# Designing a minibinder for a Leptolinea Fido domain-containing protein

The target is a Fido domain-containing protein from Leptolinea: MTLYLTPQQVLFIHHRLMRETGGDIGLRDLNSLKTVLTRPGQLEKEKELYPGLYKKSAVLLDGLVKEHPFLEGNKRTAIAAVDLFLRINGQRLAADEMEMVRFVRKCAGSPVSLEFITAWVWQYARPLRPVNIASPSTV

The starting binder is: MSDDVEFLFSVLSPENRARAEQYKDELLSLDPSSPEFRRVARELLSFLEENVSNEAGDIAIYGILSVLSKKQRKVFNAVLRRR

Computed backbone of the complex, before any changes:
Amino acid sequence: MTLYLTPQQVLFIHHRLMRETGGDIGLRDLNSLKTVLTRPGQLEKEKELYPGLYKKSAVLLDGLVKEHPFLEGNKRTAIAAVDLFLRINGQRLAADEMEMVRFVRKCAGSPVSLEFITAWVWQYARPLRPVNIASPSTV
Amino acid sequence: MSDDVEFLFSVLSPENRARAEQYKDELLSLDPSSPEFRRVARELLSFLEENVSNEAGDIAIYGILSVLSKKQRKVFNAVLRRR
Repeated sequence: MTLYLTPQQVLFIHHRLMRETGGDIGLRDLNSLKTVLTRPGQLEKEKELYPGLYKKSAVLLDGLVKEHPFLEGNKRTAIAAVDLFLRINGQRLAADEMEMVRFVRKCAGSPVSLEFITAWVWQYARPLRPVNIASPSTV
Repeated sequence: MSDDVEFLFSVLSPENRARAEQYKDELLSLDPSSPEFRRVARELLSFLEENVSNEAGDIAIYGILSVLSKKQRKVFNAVLRRR
């Protein structure tokens, strides 16, 4: 069962990112944010419209980049949101910062297919490893 | 607009929401260039820090900003960054 992001989780991420980068916090359109966050789990006739964790991630990334729900910081938030979405589902985004910036700029500046974004997410997704608190005798 | 505030303030208890609404209305009525605007912004932020969890406070700030003018938002963000 896939866990999905809430608007509150994405607002919290956005706030943190703006504080870290010196940007301004603010929403352009709350309803756009809600719509983007519900789309990955959307059903049509009781079947998932976007099956699979990586396609859902692509829908999320594309939506945040294209719908622009924040006044600024939408690209950075889109990447951070995808990483959180993967993490609550047992994975993480293992691209370095330069690659993440390159890719999200490509998605913002040109028409890319959901399949292209899905393949990129799949390429960089890794299982989330437990923290060392689960290591027995070595601690 | 008021639906946005309703959603964004829903993370607050009724008592804390009433106080946040009061601050929101006061900020909305003030000139962003005035020392009073900055003073009320600082008071709101201290109120959130003292009475509301960090997550709920961060979300509630979006509710405040959703009704402010562009100039008011710029000044509020400047106050926020100095904390």

All structures here are computed, and every effect on binding is an estimate that no experiment has tested.

Round 1. Binder L80, in helix 5, rests against target R19 and I25. What is the predicted net effect of L80F on binding?

Result: A net loss, so L80 stays. The ring keeps both partners and adds target H15, but binder L8 loses target L27, and binder Y62 loses target F70 and its hydrogen bond to the L11 backbone. The extra bulk may unsettle the fit elsewhere.

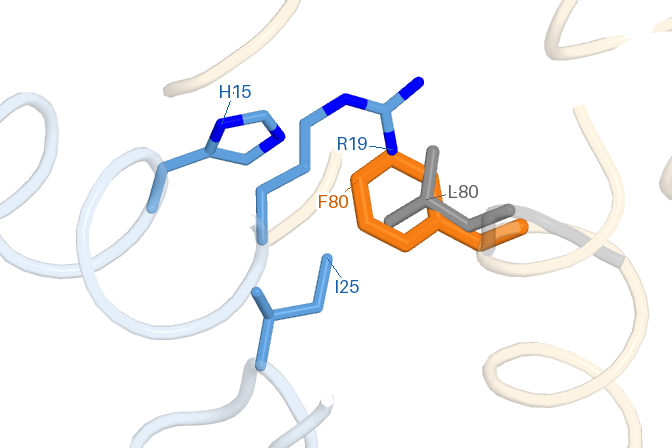
L80F beside target H15, R19 and I25, with the old side chain gray, the new one orange and target residues blue. In every panel, a dashed line is a polar contact in that particular model; the text goes by what most predictions agree on, which may be fewer bonds.

Round 2. Binder F7, in helix 1, lies against target P7, Q8, L30 and K34, while S66, in helix 4, has no steady partner. Imagine a version carrying F7W+S66L. How would its predicted affinity compare?

Result: Higher, and this becomes the best design so far. W7 keeps the same partners, and L66 grazes target L27. A broader ring and a more hydrophobic side chain may bury more surface, but neither substitution can be credited alone.

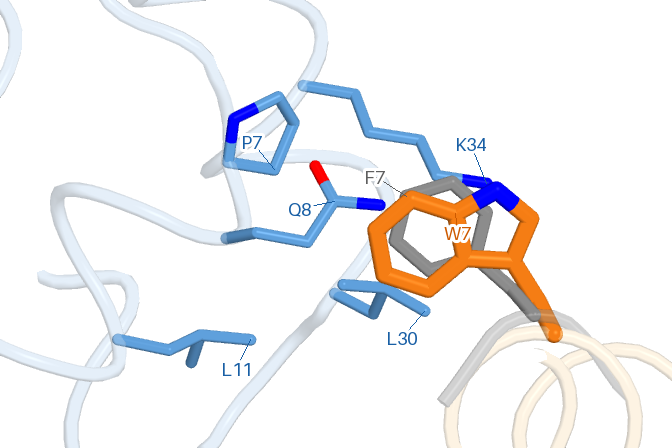
F7W among target P7, Q8, L11, L30 and K34.

Round 3. Binder N54, in helix 4, makes no lasting contact with the target. Does N54E render the binder less effective in the model?

Result: No, it is about equally effective, and N54 stays. The glutamate finds no steady partner either, so its charge probably has little to act on.

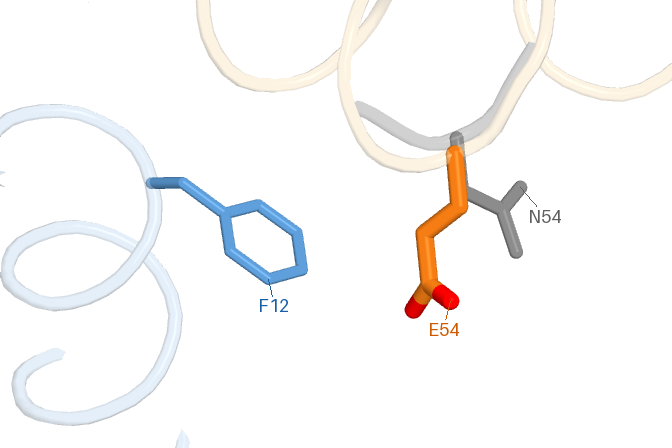
N54E with target F12.

Round 4. Binder Y62, in helix 4, nestles among target L11, H14, H15, I25, G26, L27 and F70, hydrogen bonding to H14 and the backbones of L11 and H15. Would you expect Y62H to loosen the binder's hold?

Result: No, the predicted hold is about the same, and Y62 stays. Histidine touches only target L11 and H14, keeping the L11 backbone bond, while binder I61 gains target H15. The contacts do not explain why losing so much costs so little.

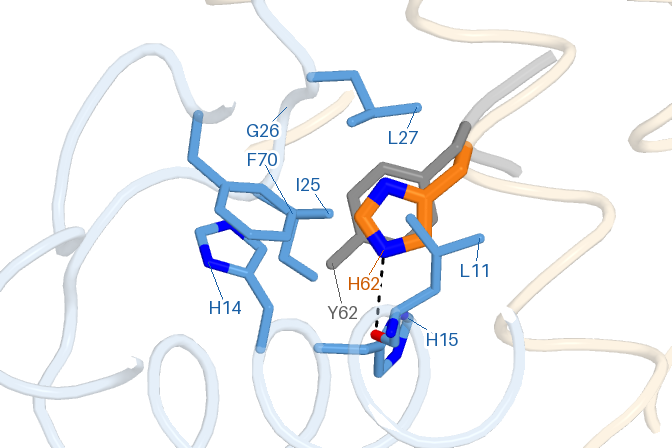
Y62H amid target L11, H14, H15, I25, G26, L27 and F70.

Round 5. Binder E55, in helix 4, leans on target F12. Would you expect E55F to help the binder engage the target?

Result: Yes, it is predicted to help, and F55 joins W7 and L66 in the best design so far. It keeps target F12 and adds Q8. An aromatic ring probably suits the nonpolar face of F12 better than a carboxylate, which is costly to strip of water.

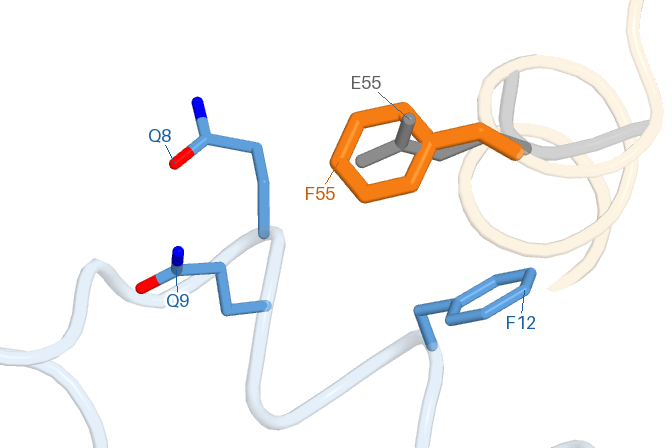
E55F near target Q8, Q9 and F12.

Round 6. Binder Y62 both fills its pocket and hydrogen bonds to target L11, H14 and H15. What is the computed net effect of Y62F, which removes its hydroxyl?

Result: Essentially none, so Y62 stays. Phenylalanine loses the hydrogen bonds but keeps every packing partner, and binder D58 gains a salt bridge with target R16. The hydroxyl appears dispensable.

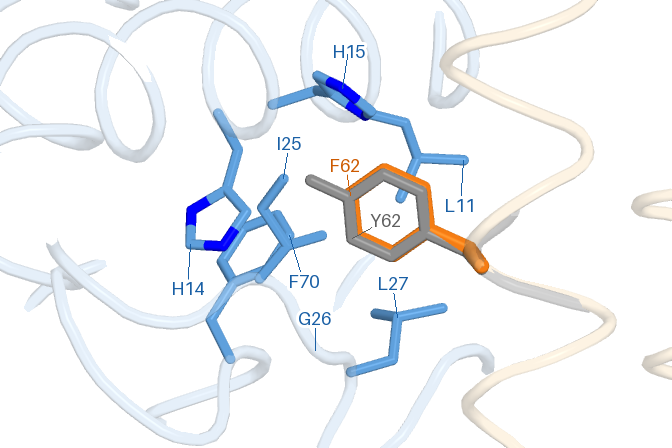
Y62F amid target L11, H14, H15, I25, G26, L27 and F70.

Round 7. Binder N77, in helix 5, sits against target D24 and I25 and hydrogen bonds to the I25 backbone. Imagine changing only this residue, with N77S. How would the modeled affinity compare?

Result: Lower, so N77 stays. Serine only brushes I25 and is probably too short to reach its backbone. Binder R81 loses its salt bridge to target D24, and binder R83 its bond to target R19. New salt bridges, from binder D58 to target R16 and binder R73 to target D24, apparently do not compensate.

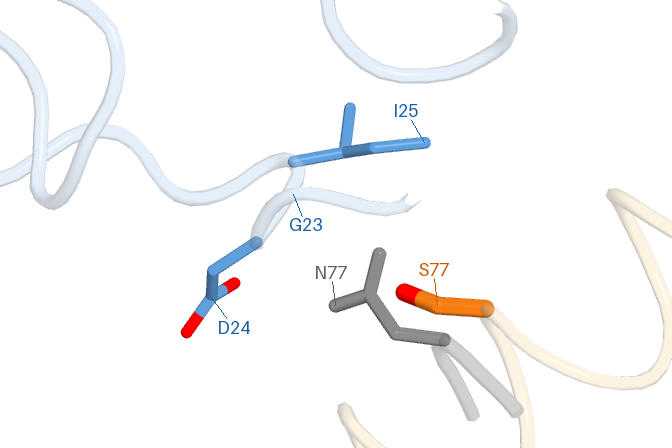
N77S beside target G23, D24 and I25.

Round 8. Binder L8, in helix 1, touches target L27 and L30, while binder L80 meets target R19 and I25, with a backbone hydrogen bond to R19. Does L8P+L80F make the binder less effective in the model?

Result: Yes, far less, and both leucines stay. P8 has no steady contact, and F80 trades target R19 for H15. Proline may disturb helix 1, since it cannot donate a backbone hydrogen bond. But L80F was already unfavorable alone in round 1, so the blame cannot be apportioned.

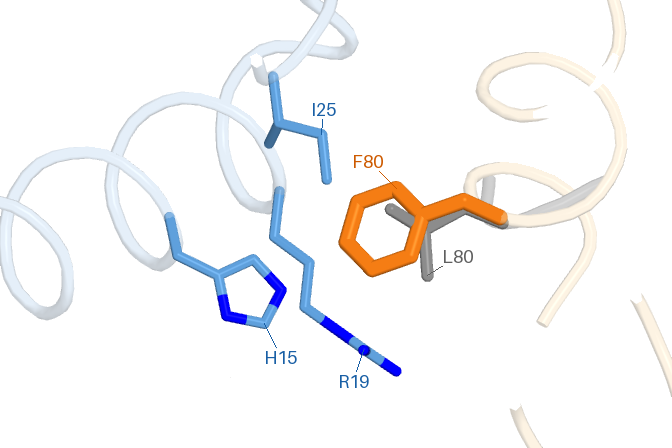
L80F beside target H15, R19 and I25.

Round 9. Binder L8 spans the hydrophobic pair of target L27 and L30. Would you expect L8I to loosen the hold?

Result: No, the predicted hold is roughly unchanged, and L8 stays. Isoleucine keeps L30 and loses L27, which binder L66 now meets more fully. An aliphatic side chain of the same size seems an adequate substitute.

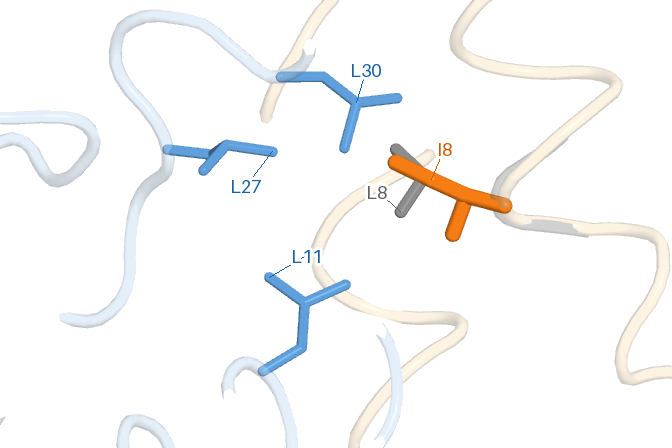
L8I near target L11, L27 and L30.

Round 10. Binder K74, in helix 5, forms a salt bridge with target D24. Would you expect K74L to help engagement?

Result: No, predicted engagement seems unaffected, and K74 stays. Leucine gives up the bridge and only skims D24. Binder R81 still pairs with that aspartate, which may make the lysine redundant.

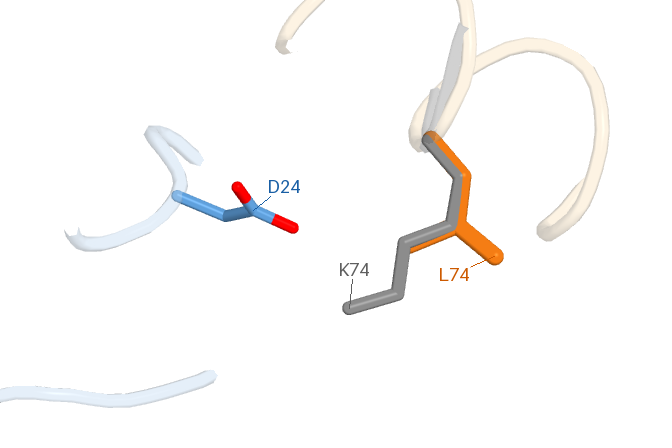
K74L with target D24.

Round 11. K74A replaces the same binder lysine, the partner of target D24, with a much shorter side chain. What is the predicted net effect?

Result: No real change, and K74 stays. Alanine makes no steady contact, suggesting that neither charge nor length matters much here.

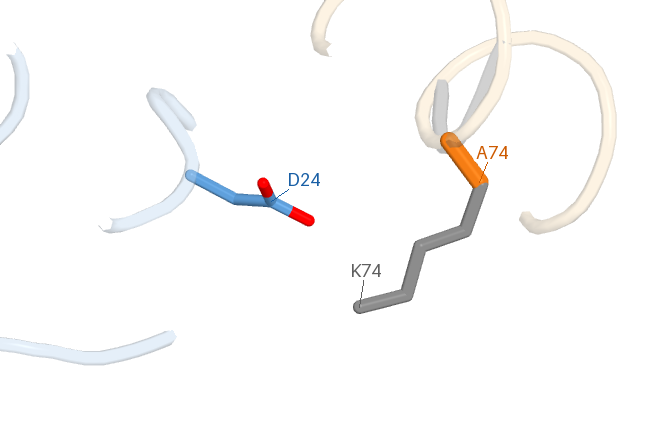
K74A with target D24.

Round 12. In the best design so far, binder N54 just brushes target F12. Imagine a version with N54Y. How would its computed affinity compare?

Result: It is comparable, and N54 stays. Tyrosine also only brushes F12. Unlike neighboring position 55, this one seems too peripheral to profit from a ring.

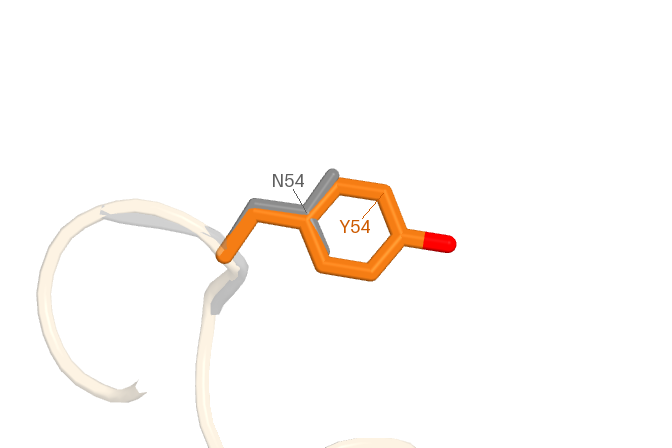
N54Y, with no target residue close enough to be drawn.

Round 13. K74G removes altogether the binder side chain that pairs with target D24. Does it render the binder less effective in the model?

Result: No, it is about as effective, and K74 stays. Glycine has no steady partner and usually favors helices poorly, yet it is tolerated. This salt bridge probably contributes little.

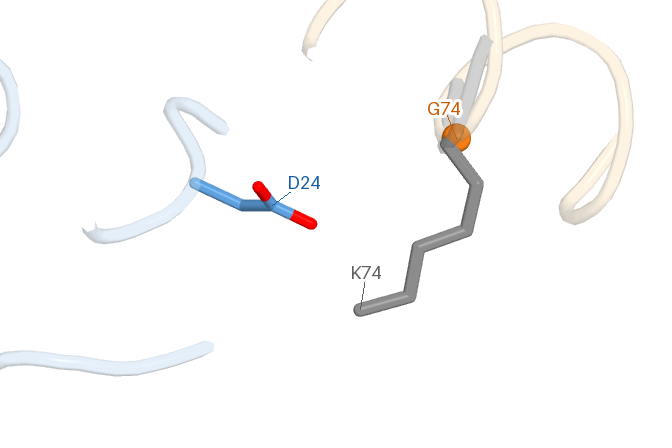
K74G with target D24.

Round 14. Binder D58, in helix 4, touches target F12 and H15 and hydrogen bonds to H15. Binder R81, in helix 5, touches target G22 and pairs with D24. Would you expect D58I+R81Y to loosen the hold?

Result: No, the modeled hold is much the same, and neither substitution is kept. I58 retains the packing without the hydrogen bond. Y81 lies against target R19 and G23 and bonds to the M18 and G23 backbones, while binder L80 and R83 lose contacts with R19. Gains and losses may cancel.

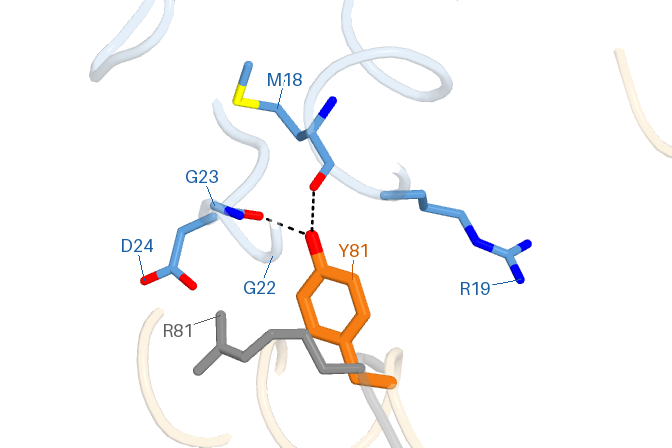
R81Y near target M18, R19, G22, G23 and D24.

Round 15. Binder I61, in helix 4, touches target H15, next to Y62 in the pocket lined by target L11, H14, H15, I25, G26, L27 and F70. Would you expect I61L+Y62V to help engagement?

Result: No, it is predicted to hinder it greatly, and both are dropped. L61 still meets H15, but V62 reaches only L11 and L27 and makes no hydrogen bonds. Since histidine and phenylalanine were tolerated, losing the ring is the likelier cause, although neither substitution is tested alone.

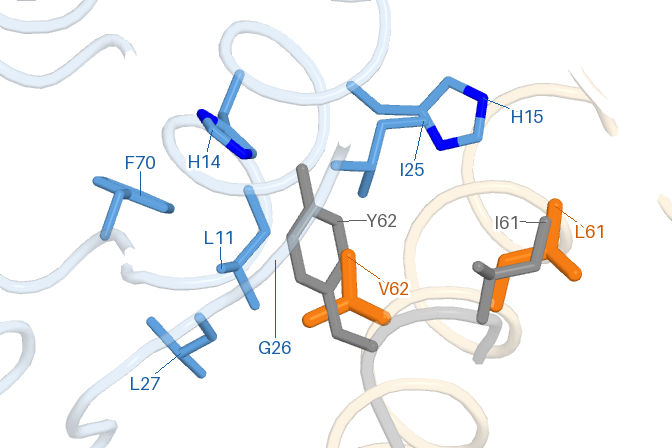
I61L+Y62V with target L11, H14, H15, I25, G26, L27 and F70.

Round 16. L8F puts a ring where the binder's leucine meets target L27 and L30. What is the predicted net effect on binding?

Result: A large net loss, so L8 stays. F8 keeps both partners, and it and binder W7 both gain target L11, while binder D58 loses its hydrogen bond to target H15. The contacts hardly account for so large a drop, though the ring may crowd a space suited to leucine or isoleucine.

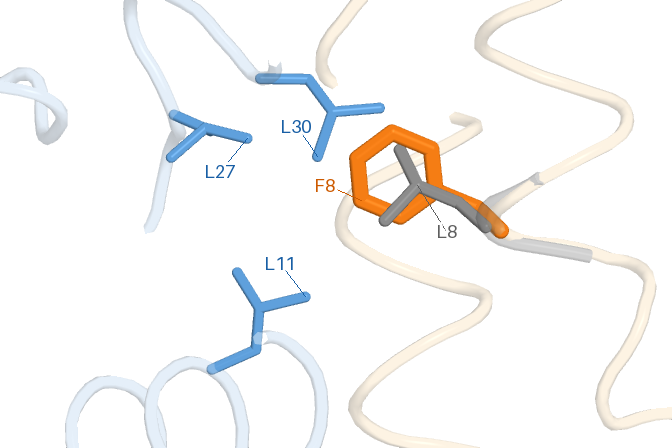
L8F near target L11, L27 and L30.

Round 17. Binder Y62 still occupies the pocket between target L11, H14, H15 and the loop around I25. Imagine Y62H again, now with binder F55 present. How would the predicted affinity compare?

Result: It is roughly unchanged, and Y62 stays. As before, histidine touches target L11 and H14 and bonds to the L11 backbone, and this time binder D58 pairs with target R16. A smaller ring appears sufficient in both settings.

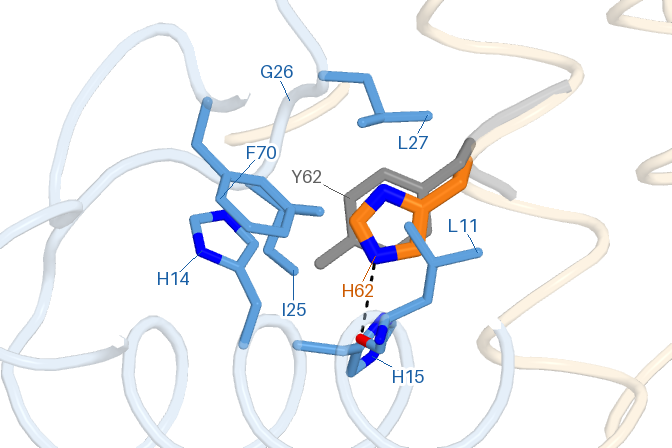
Y62H amid target L11, H14, H15, I25, G26, L27 and F70.

Round 18. Binder Y62 and L66 both meet target L27, the tyrosine as part of its pocket and the leucine only lightly. Does Y62F+L66F make the binder less effective in the model?

Result: No, it is about equally effective, and neither substitution is kept. F62 again preserves the packing without the hydrogen bonds, and F66 settles against L27. Since Y62F alone was neutral, the fuller contact at 66 seems to add little.

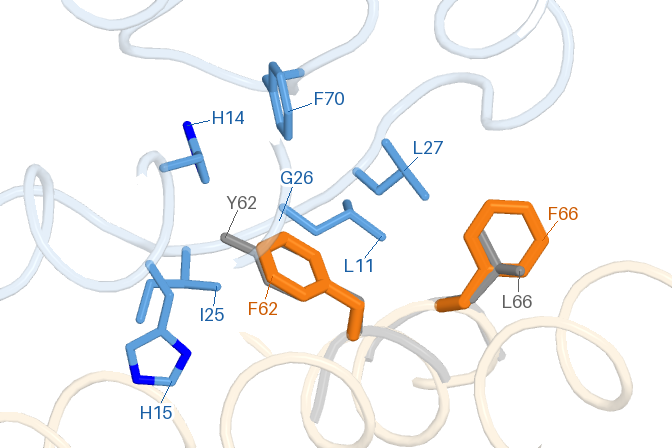
Y62F+L66F with target L11, H14, H15, I25, G26, L27 and F70.

The best design overall comes from round 5 and carries F7W+E55F+S66L. It is predicted to bind better than the starting design, through a confidently modeled interface.

Its sequence is: MSDDVEWLFSVLSPENRARAEQYKDELLSLDPSSPEFRRVARELLSFLEENVSNFAGDIAIYGILLVLSKKQRKVFNAVLRRR

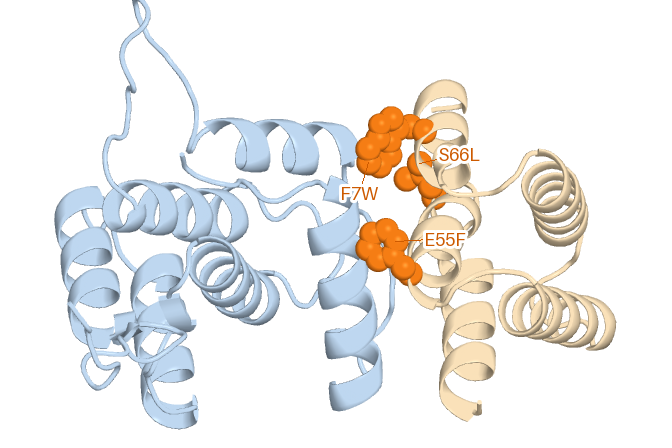
The final complex, with the target pale blue, the binder pale orange and side chains that differ from the start as orange spheres.

The predictions favor well-fitted hydrophobic side chains on binder helices 1 and 4. Position 55 prefers phenylalanine to glutamate against target F12 and Q8. Position 62 appears to need a ring beside target L11 and H14, with tyrosine, phenylalanine and histidine all serving. Tryptophan at 7, against target P7, Q8, L30 and K34, is favored jointly with leucine at 66. Position 8, facing target L27 and L30, suits leucine or isoleucine.

On binder helix 5, the predictions favor asparagine at 77 to bond with the target's I25 backbone, and leucine at 80 against target R19 and I25. Binder positions 54 and 74 tolerate everything tried, and 58 and 81 accept a paired change. The models argue against phenylalanine at 8 or 80, serine at 77, and the combinations containing proline at 8 or valine at 62.